# Mutating a minibinder against an Alg14-like protein

The target is a bacterial oligosaccharide biosynthesis Alg14-like protein.

Target sequence: MDARPKQIRVLAVSSGGGHWSELRRLRPSWAEAAVSYAVTEADYRKELAAEAADTGTACPDFYVVTDANATNKIRLIFSALTVLRVVLRVRPDVVISTGAAPGYFAIRFGKMMGARTIWVDSIANAEELSVSGKLARKHSDLWLTQWPHLADQTGAAYAGTVL

Starting binder sequence: DPVERLIEALESSGSPSAIELAEVLRYHVEYAPKGNEEVEEALRKVVEAGERFRDLDKELSEDNAEEVIEAFLEFADAFVEWFRAGQ

Predicted structure:
Amino acid sequence: MDARPKQIRVLAVSSGGGHWSELRRLRPSWAEAAVSYAVTEADYRKELAAEAADTGTACPDFYVVTDANATNKIRLIFSALTVLRVVLRVRPDVVISTGAAPGYFAIRFGKMMGARTIWVDSIANAEELSVSGKLARKHSDLWLTQWPHLADQTGAAYAGTVL
Amino acid sequence: DPVERLIEALESSGSPSAIELAEVLRYHVEYAPKGNEEVEEALRKVVEAGERFRDLDKELSEDNAEEVIEAFLEFADAFVEWFRAGQ
Repeated sequence: MDARPKQIRVLAVSSGGGHWSELRRLRPSWAEAAVSYAVTEADYRKELAAEAADTGTACPDFYVVTDANATNKIRLIFSALTVLRVVLRVRPDVVISTGAAPGYFAIRFGKMMGARTIWVDSIANAEELSVSGKLARKHSDLWLTQWPHLADQTGAAYAGTVL
Repeated sequence: DPVERLIEALESSGSPSAIELAEVLRYHVEYAPKGNEEVEEALRKVVEAGERFRDLDKELSEDNAEEVIEAFLEFADAFVEWFRAGQ
């Protein structure tokens, strides 16, 4: 019988670019977890592998998911499918995302799987929450904005920024 | 068998999203535990939602793309519920 505490499984999901940068800055939050990444850019795998090698830590599992946006709705279907496969494979205890549409799908499917879900809306969305963030609200156990005025206006929580 | 008929219809559609969905279904149905009443009811809902997605996806266009996405999300919700019921 294994009596050791079970390590928390975290699935961290983002699109590329700024969303990825913001996701990486949140990494201290899951330093003690078994983290898997689902990201729209395959090249980020090498970045994570190099960091793991430099720090002598285990390289996290990495999954490539299809990028999508509101203007290419066929890609949204394919994005949702690839994210579903990842969520079912990882069976996370926690799902966290900084955006965009792939992140929304991960939050939605993760919540249905019984995971705790955390949405961190991008710092870029200073005037109003992102479309994906608005859609993610009903599926998010923790629904965060990086702008205090948006928290006041929308009811999202504010706990600082990740700049 | 309604599940197998859905899978075969999706595989033959020529749609990349339908083919991918068929792969997800075939893998998970093959390893599904023997159903009790709850699991079998959940699986019936998966098939119903999958059939709605299939029918809409055959006619995919800018005019119905939102409806197809909604049908997929309903399928995905049912699929996850079935998956959990079998755990």

Every structure and binding effect described here is computed, and none has been measured.

## Step 1: F72M

The starting design is the first incumbent, the design to beat. In its fourth helix, F72 rests against target A80, L81 and L84. Does F72M make the binder bind the target better?

No, predicted binding is far worse, and the mutant cannot be placed reliably on the target. Flexible methionine may be a poor substitute for a rigid ring on this nonpolar patch.

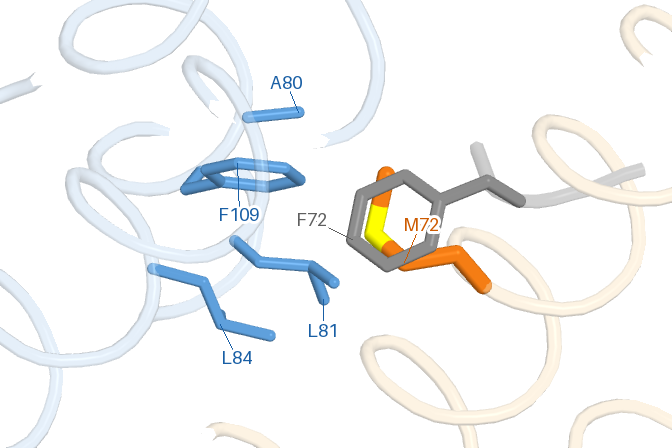
F72M is shown near target A80, L81, L84 and F109, with the old side chain gray, the new one orange and target residues blue. Throughout, dashed lines are the polar contacts of just the one model drawn; the text goes by what most predictions agree on, which may be fewer bonds.

## Step 2: E66D and Q87R

Binder E66, in helix 4, forms a salt bridge with target K73, while the binder's terminal Q87 hydrogen-bonds to target R91. Do E66D and Q87R disrupt association?

Yes, predicted association weakens, and no dependable bound structure emerges. The shorter aspartate might struggle to reach the lysine, or the new arginine might repel target R91, but their effects cannot be separated.

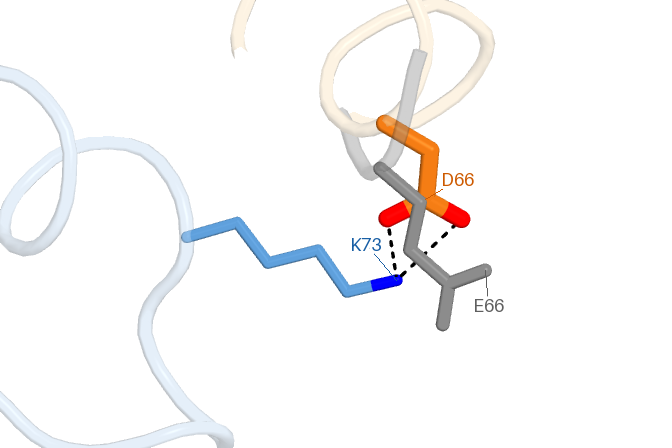
E66D is shown beside target K73.

## Step 3: Y31E and I69L

Binder Y31 lies in a loop without lasting target contact, and I69, in helix 4, touches target L76 and I77. Do Y31E and I69L undermine what the incumbent does well?

No, they build on it with a large predicted gain, and both are carried forward. Binder L69 keeps the same partners, and E31 still has no steady contact. Elsewhere, binder E23 gains a salt bridge to target R85, and binder A65 meets target I74. Leucine's different branching may let the helix settle better, or glutamate may suit the positive charges on this target face. Neither mutation can take the credit alone.

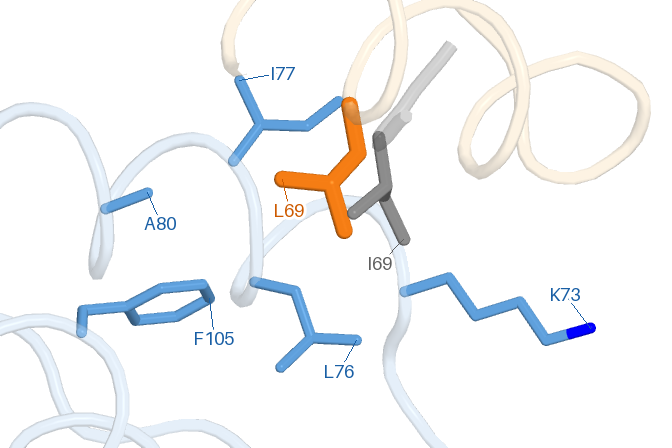
I69L is shown among target K73, L76, I77, A80 and F105.

## Step 4: F79Y

Binder F79, in helix 4, leans on target L88. How does predicted affinity change when F79Y adds a hydroxyl to the ring?

It falls steeply, so the incumbent stays. Tyrosine still touches target L88, and binder Y27 now meets target R89. Binder E20 and E31 even gain salt bridges to target R85 and R91, respectively. These contacts do not explain the loss, though burying a polar hydroxyl beside leucine could be costly.

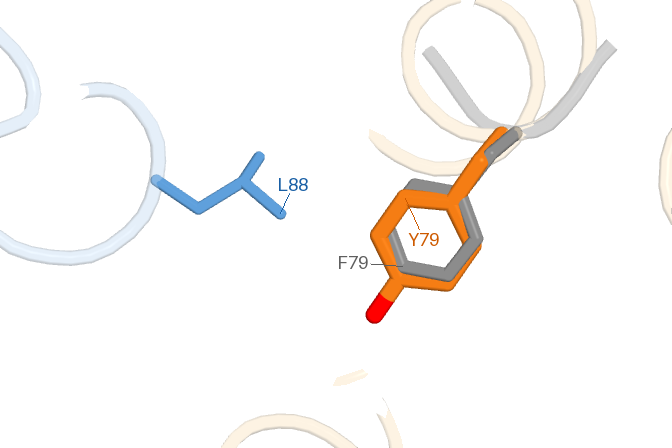
F79Y is shown next to target L88.

## Step 5: L60D and D77E

Binder loop residue L60 touches target I74. In helix 4, D77 forms a salt bridge with target R108 and lies against target M112. Do L60D and D77E improve binding?

No, the pair is predicted to bind worse and is set aside. D60 has no steady partner, and E77 keeps target M112 but loses the salt bridge. Other contacts shift, with binder F72 trading target L84 for I77 and binder A65 leaving target I74. Losing either the nonpolar loop contact or the charge pair could account for the decline.

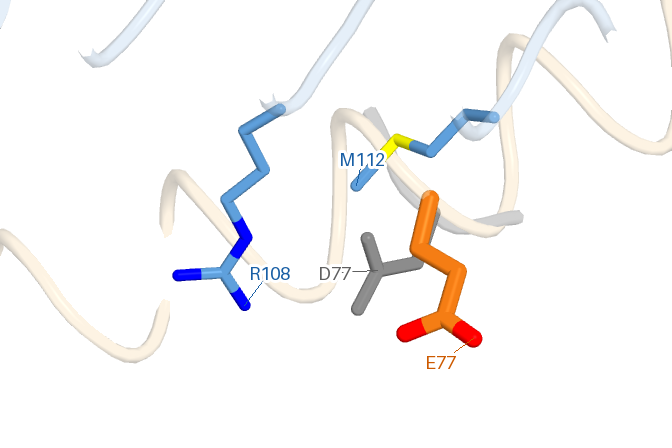
D77E is shown with target R108 and M112.

## Step 6: L73I

Binder L73, in the middle of helix 4, sits against target R108 and F109. Does L73I disrupt association?

Yes, modelled association suffers badly, and leucine stays. Isoleucine touches target F105 and F109 but lets go of R108. The side chains are equal in size, so shape is the likely cause: branching next to the backbone may suit both this site and the helix less well.

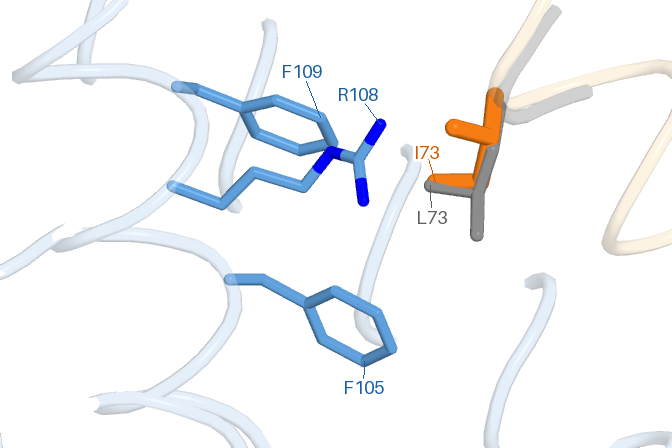
L73I is shown with target F105, R108 and F109.

## Step 7: E20M

In the incumbent, E20 of helix 2 only grazes target F78, L81, T82 and R85. Does E20M undermine the existing fit?

No, predicted binding improves, and E20M joins Y31E and I69L in the incumbent. Methionine settles against target F78, L81 and T82. A long, uncharged side chain probably suits this largely nonpolar patch better than a carboxylate, which prefers to stay in water.

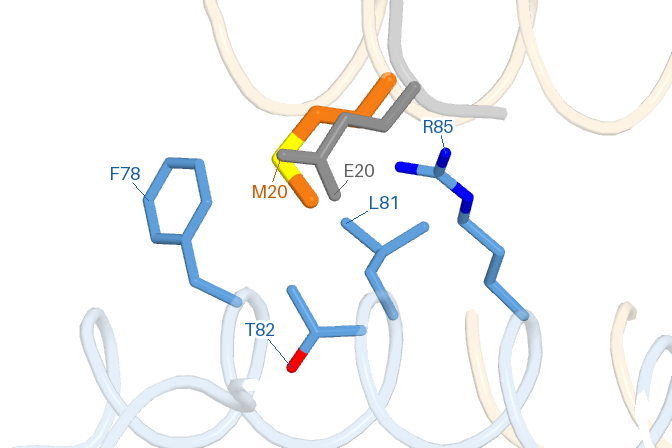
E20M is shown near target F78, L81, T82 and R85.

## Step 8: F79Y

With M20 now in the binder, F79 still rests on target L88. What does F79Y do to predicted affinity in this setting?

Predicted affinity again drops sharply, and phenylalanine is retained. Y79 holds on to target L88, but binder F83 loses its contact with that leucine. A similar result in two backgrounds suggests that the site tolerates the hydroxyl poorly.

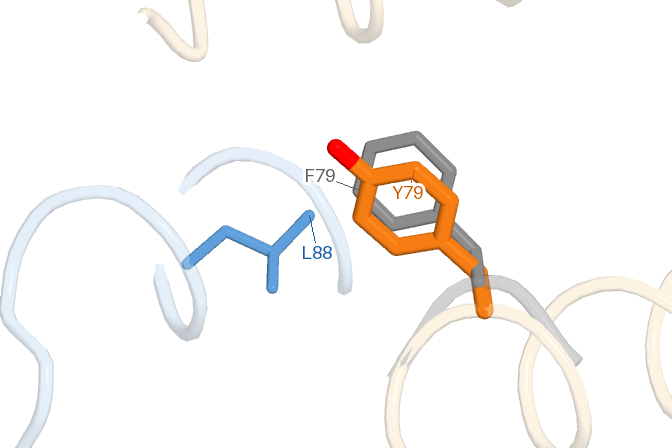
F79Y is shown beside target L88.

## Step 9: F72I and F83Y

Binder F72 covers target A80, L81 and L84. Farther along helix 4, F83 meets target L88, R91 and M113. Do F72I and F83Y make the binder bind better?

No, computed binding is worse, and neither is kept. I72 touches target I77 and L81, while Y83 lies against target R91 and hydrogen-bonds to it, leaving L88 and M113. Binder A76 picks up target L84, but binder L69 loses target L76 and I77. The new hydrogen bond apparently cannot repay the lost nonpolar packing.

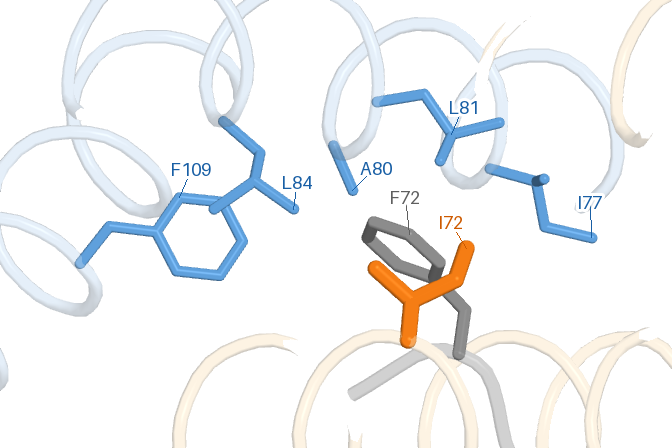
F72I is shown among target I77, A80, L81, L84 and F109.

## Step 10: E62H and R84A

Binder loop residue E62 just brushes target I74. Near the end of helix 4, R84 hydrogen-bonds to the backbone of target M112 and lies along M113. Do E62H and R84A disrupt association?

Yes, predicted association is much weaker, and the incumbent stands. H62 makes fuller contact with target I74, but A84 has no steady partner. Alanine has neither arginine's reach nor its side-chain hydrogen bond donors, which makes it a plausible cause, though histidine may also contribute.

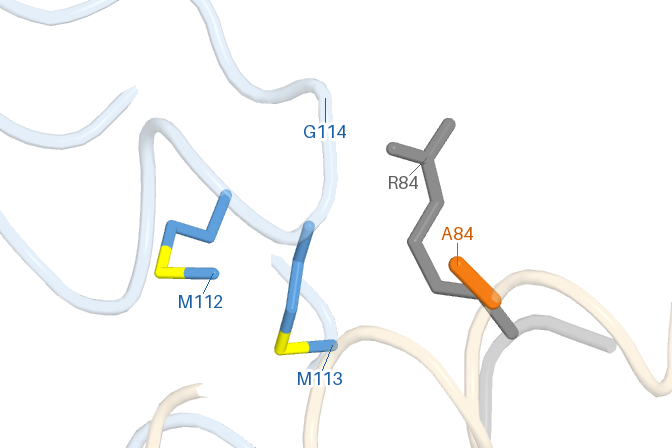
R84A is shown with target M112, M113 and G114.

## Step 11: F53M and F83Y

Binder F53, in helix 3, has no sustained target contact, while F83 touches target L88, R91 and M113. Do F53M and F83Y undermine the incumbent's strengths?

Yes, predicted binding deteriorates greatly, and both are dropped. With no trustworthy bound arrangement, contacts offer no explanation. Methionine might disturb the binder's own core, and tyrosine might be too polar for its neighbors on the target.

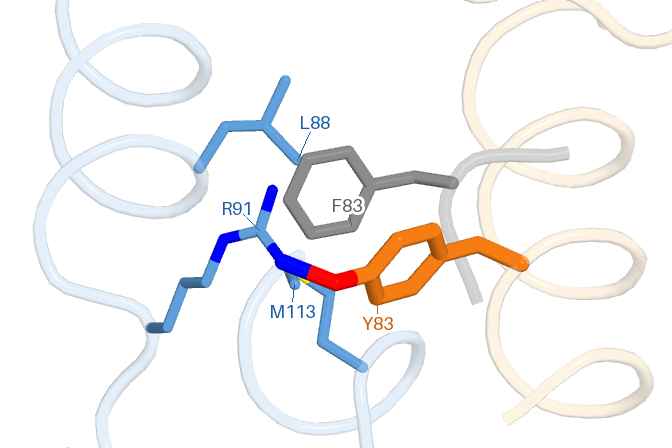
F83Y is shown near target L88, R91 and M113.

## Step 12: F72A

F72A removes the binder ring that spans target A80, L81 and L84. How does predicted affinity respond?

It falls, so F72 remains. Alanine only skims target I77 and L81. Binder A76 reaches target L84, but binder L21 and A65 lose target L81 and I74, respectively. Taken with the methionine and isoleucine variants, this suggests that the patch prefers a broad ring. Size alone does not explain why methionine cost more, although it was tested in a different incumbent.

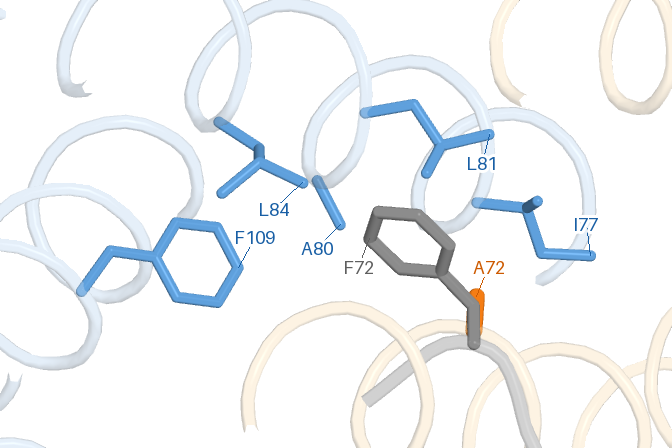
F72A is shown with target I77, A80, L81, L84 and F109.

## Step 13: S17F and D77I

Binder S17, early in helix 2, touches target F78, and binder D77 pairs with target R108 while contacting M112. Do S17F and D77I strengthen binding?

No, binding is predicted to be far worse, so the incumbent is unchanged. The mutant has no reliable position on the target. Phenylalanine may crowd a spot suited to serine, and isoleucine cannot form a salt bridge, so either could be responsible.

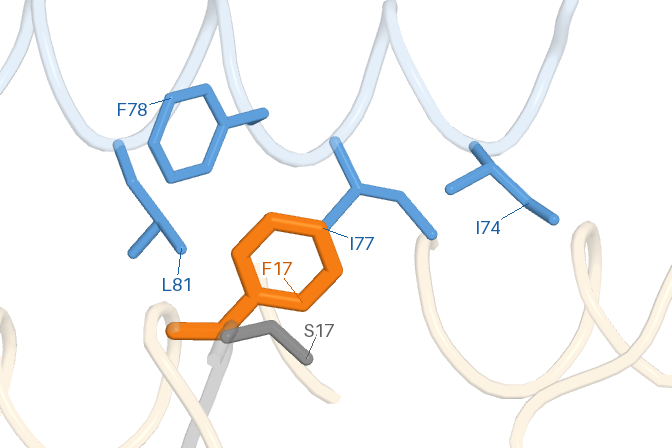
S17F is shown near target I74, I77, F78 and L81.

## Step 14: S61W and L73I

Binder loop residue S61 makes glancing contact with target I74, and binder L73 now nestles against target F105, R108 and F109. Do S61W and L73I disrupt association?

Yes, computed association weakens severely, and the pair is rejected. W61 lies on target I74 and I77, but binder L60 loses I74, and I73 only brushes target F105 and R108. The hydrogen bond from binder R84 moves from the backbone of target M112 to that of M113. L73I was harmful alone and probably contributes here, while tryptophan's own effect is unknown.

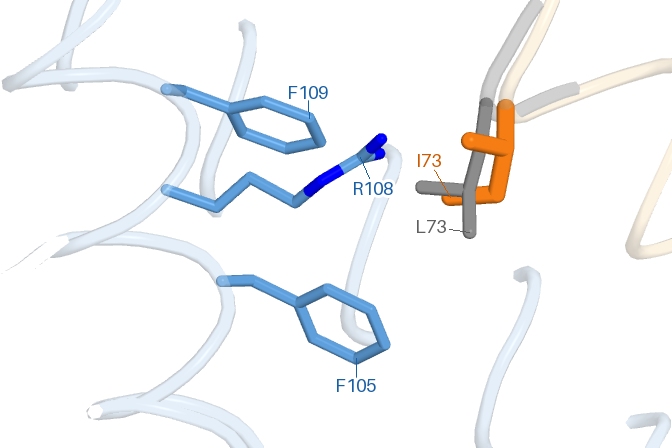
L73I is shown beside target F105, R108 and F109.

## Step 15: R84Y

Binder R84 donates a hydrogen bond to the backbone of target M112 and rests on M113. Does R84Y undermine what the incumbent does well?

Yes, predicted binding is far weaker, and arginine is kept. Tyrosine preserves the contact with target M113 but loses the hydrogen bond. As with the alanine variant, this points to the value of a long, positive side chain that can reach a backbone carbonyl at the end of the target helix.

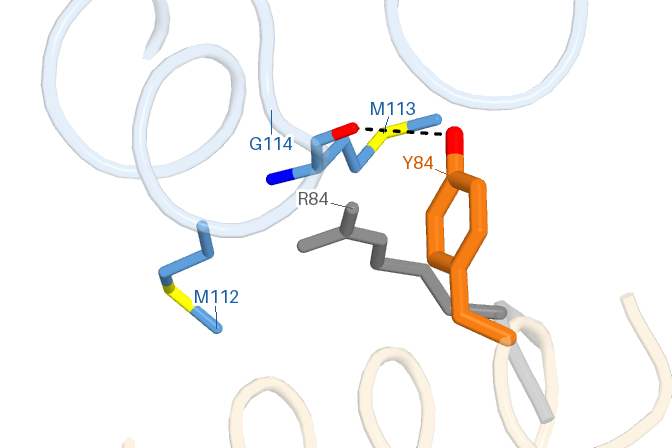
R84Y is shown near target M112, M113 and G114.

## The design with E20M, Y31E and I69L

The best design of the series carries these three mutations and is predicted to bind far better than the start.

Final binder sequence: DPVERLIEALESSGSPSAIMLAEVLRYHVEEAPKGNEEVEEALRKVVEAGERFRDLDKELSEDNAEEVLEAFLEFADAFVEWFRAGQ

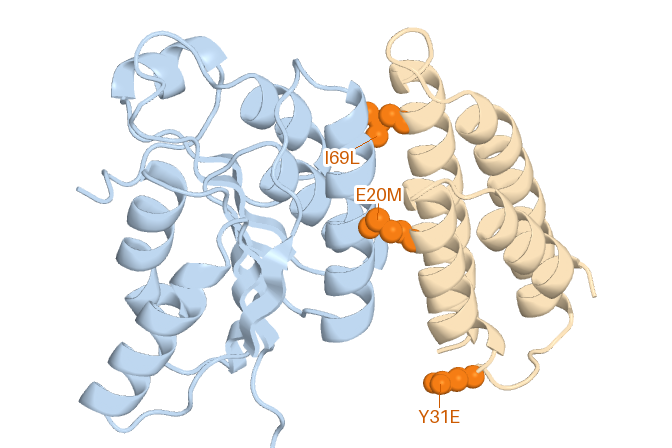
The whole final complex is shown with the target pale blue, the binder pale orange and the side chains changed by E20M, Y31E and I69L as orange spheres.

The predictions favor a mostly nonpolar face on binder helix 4. F72 covers target A80, L81 and L84, L73 fits against target F105, R108 and F109, and F79 and F83 share target L88. On helix 2, they favor methionine over glutamate at position 20, against target F78, L81 and T82. Binder L69 and E31 are favored as a pair, though only L69 steadily touches the target.

The favored polar residues have specific partners: binder D77 pairs with target R108, and binder R84 reaches the backbone of target M112. Support for keeping binder S17, L60, D77 and F83 is less direct, since each was changed only alongside another position.

The predictions argue against removing the ring at binder position 72, putting isoleucine at 73, adding a hydroxyl at 79 or giving up arginine at 84. At these sites they favor a close match in shape and polarity, and even a chemically similar substitute can be costly.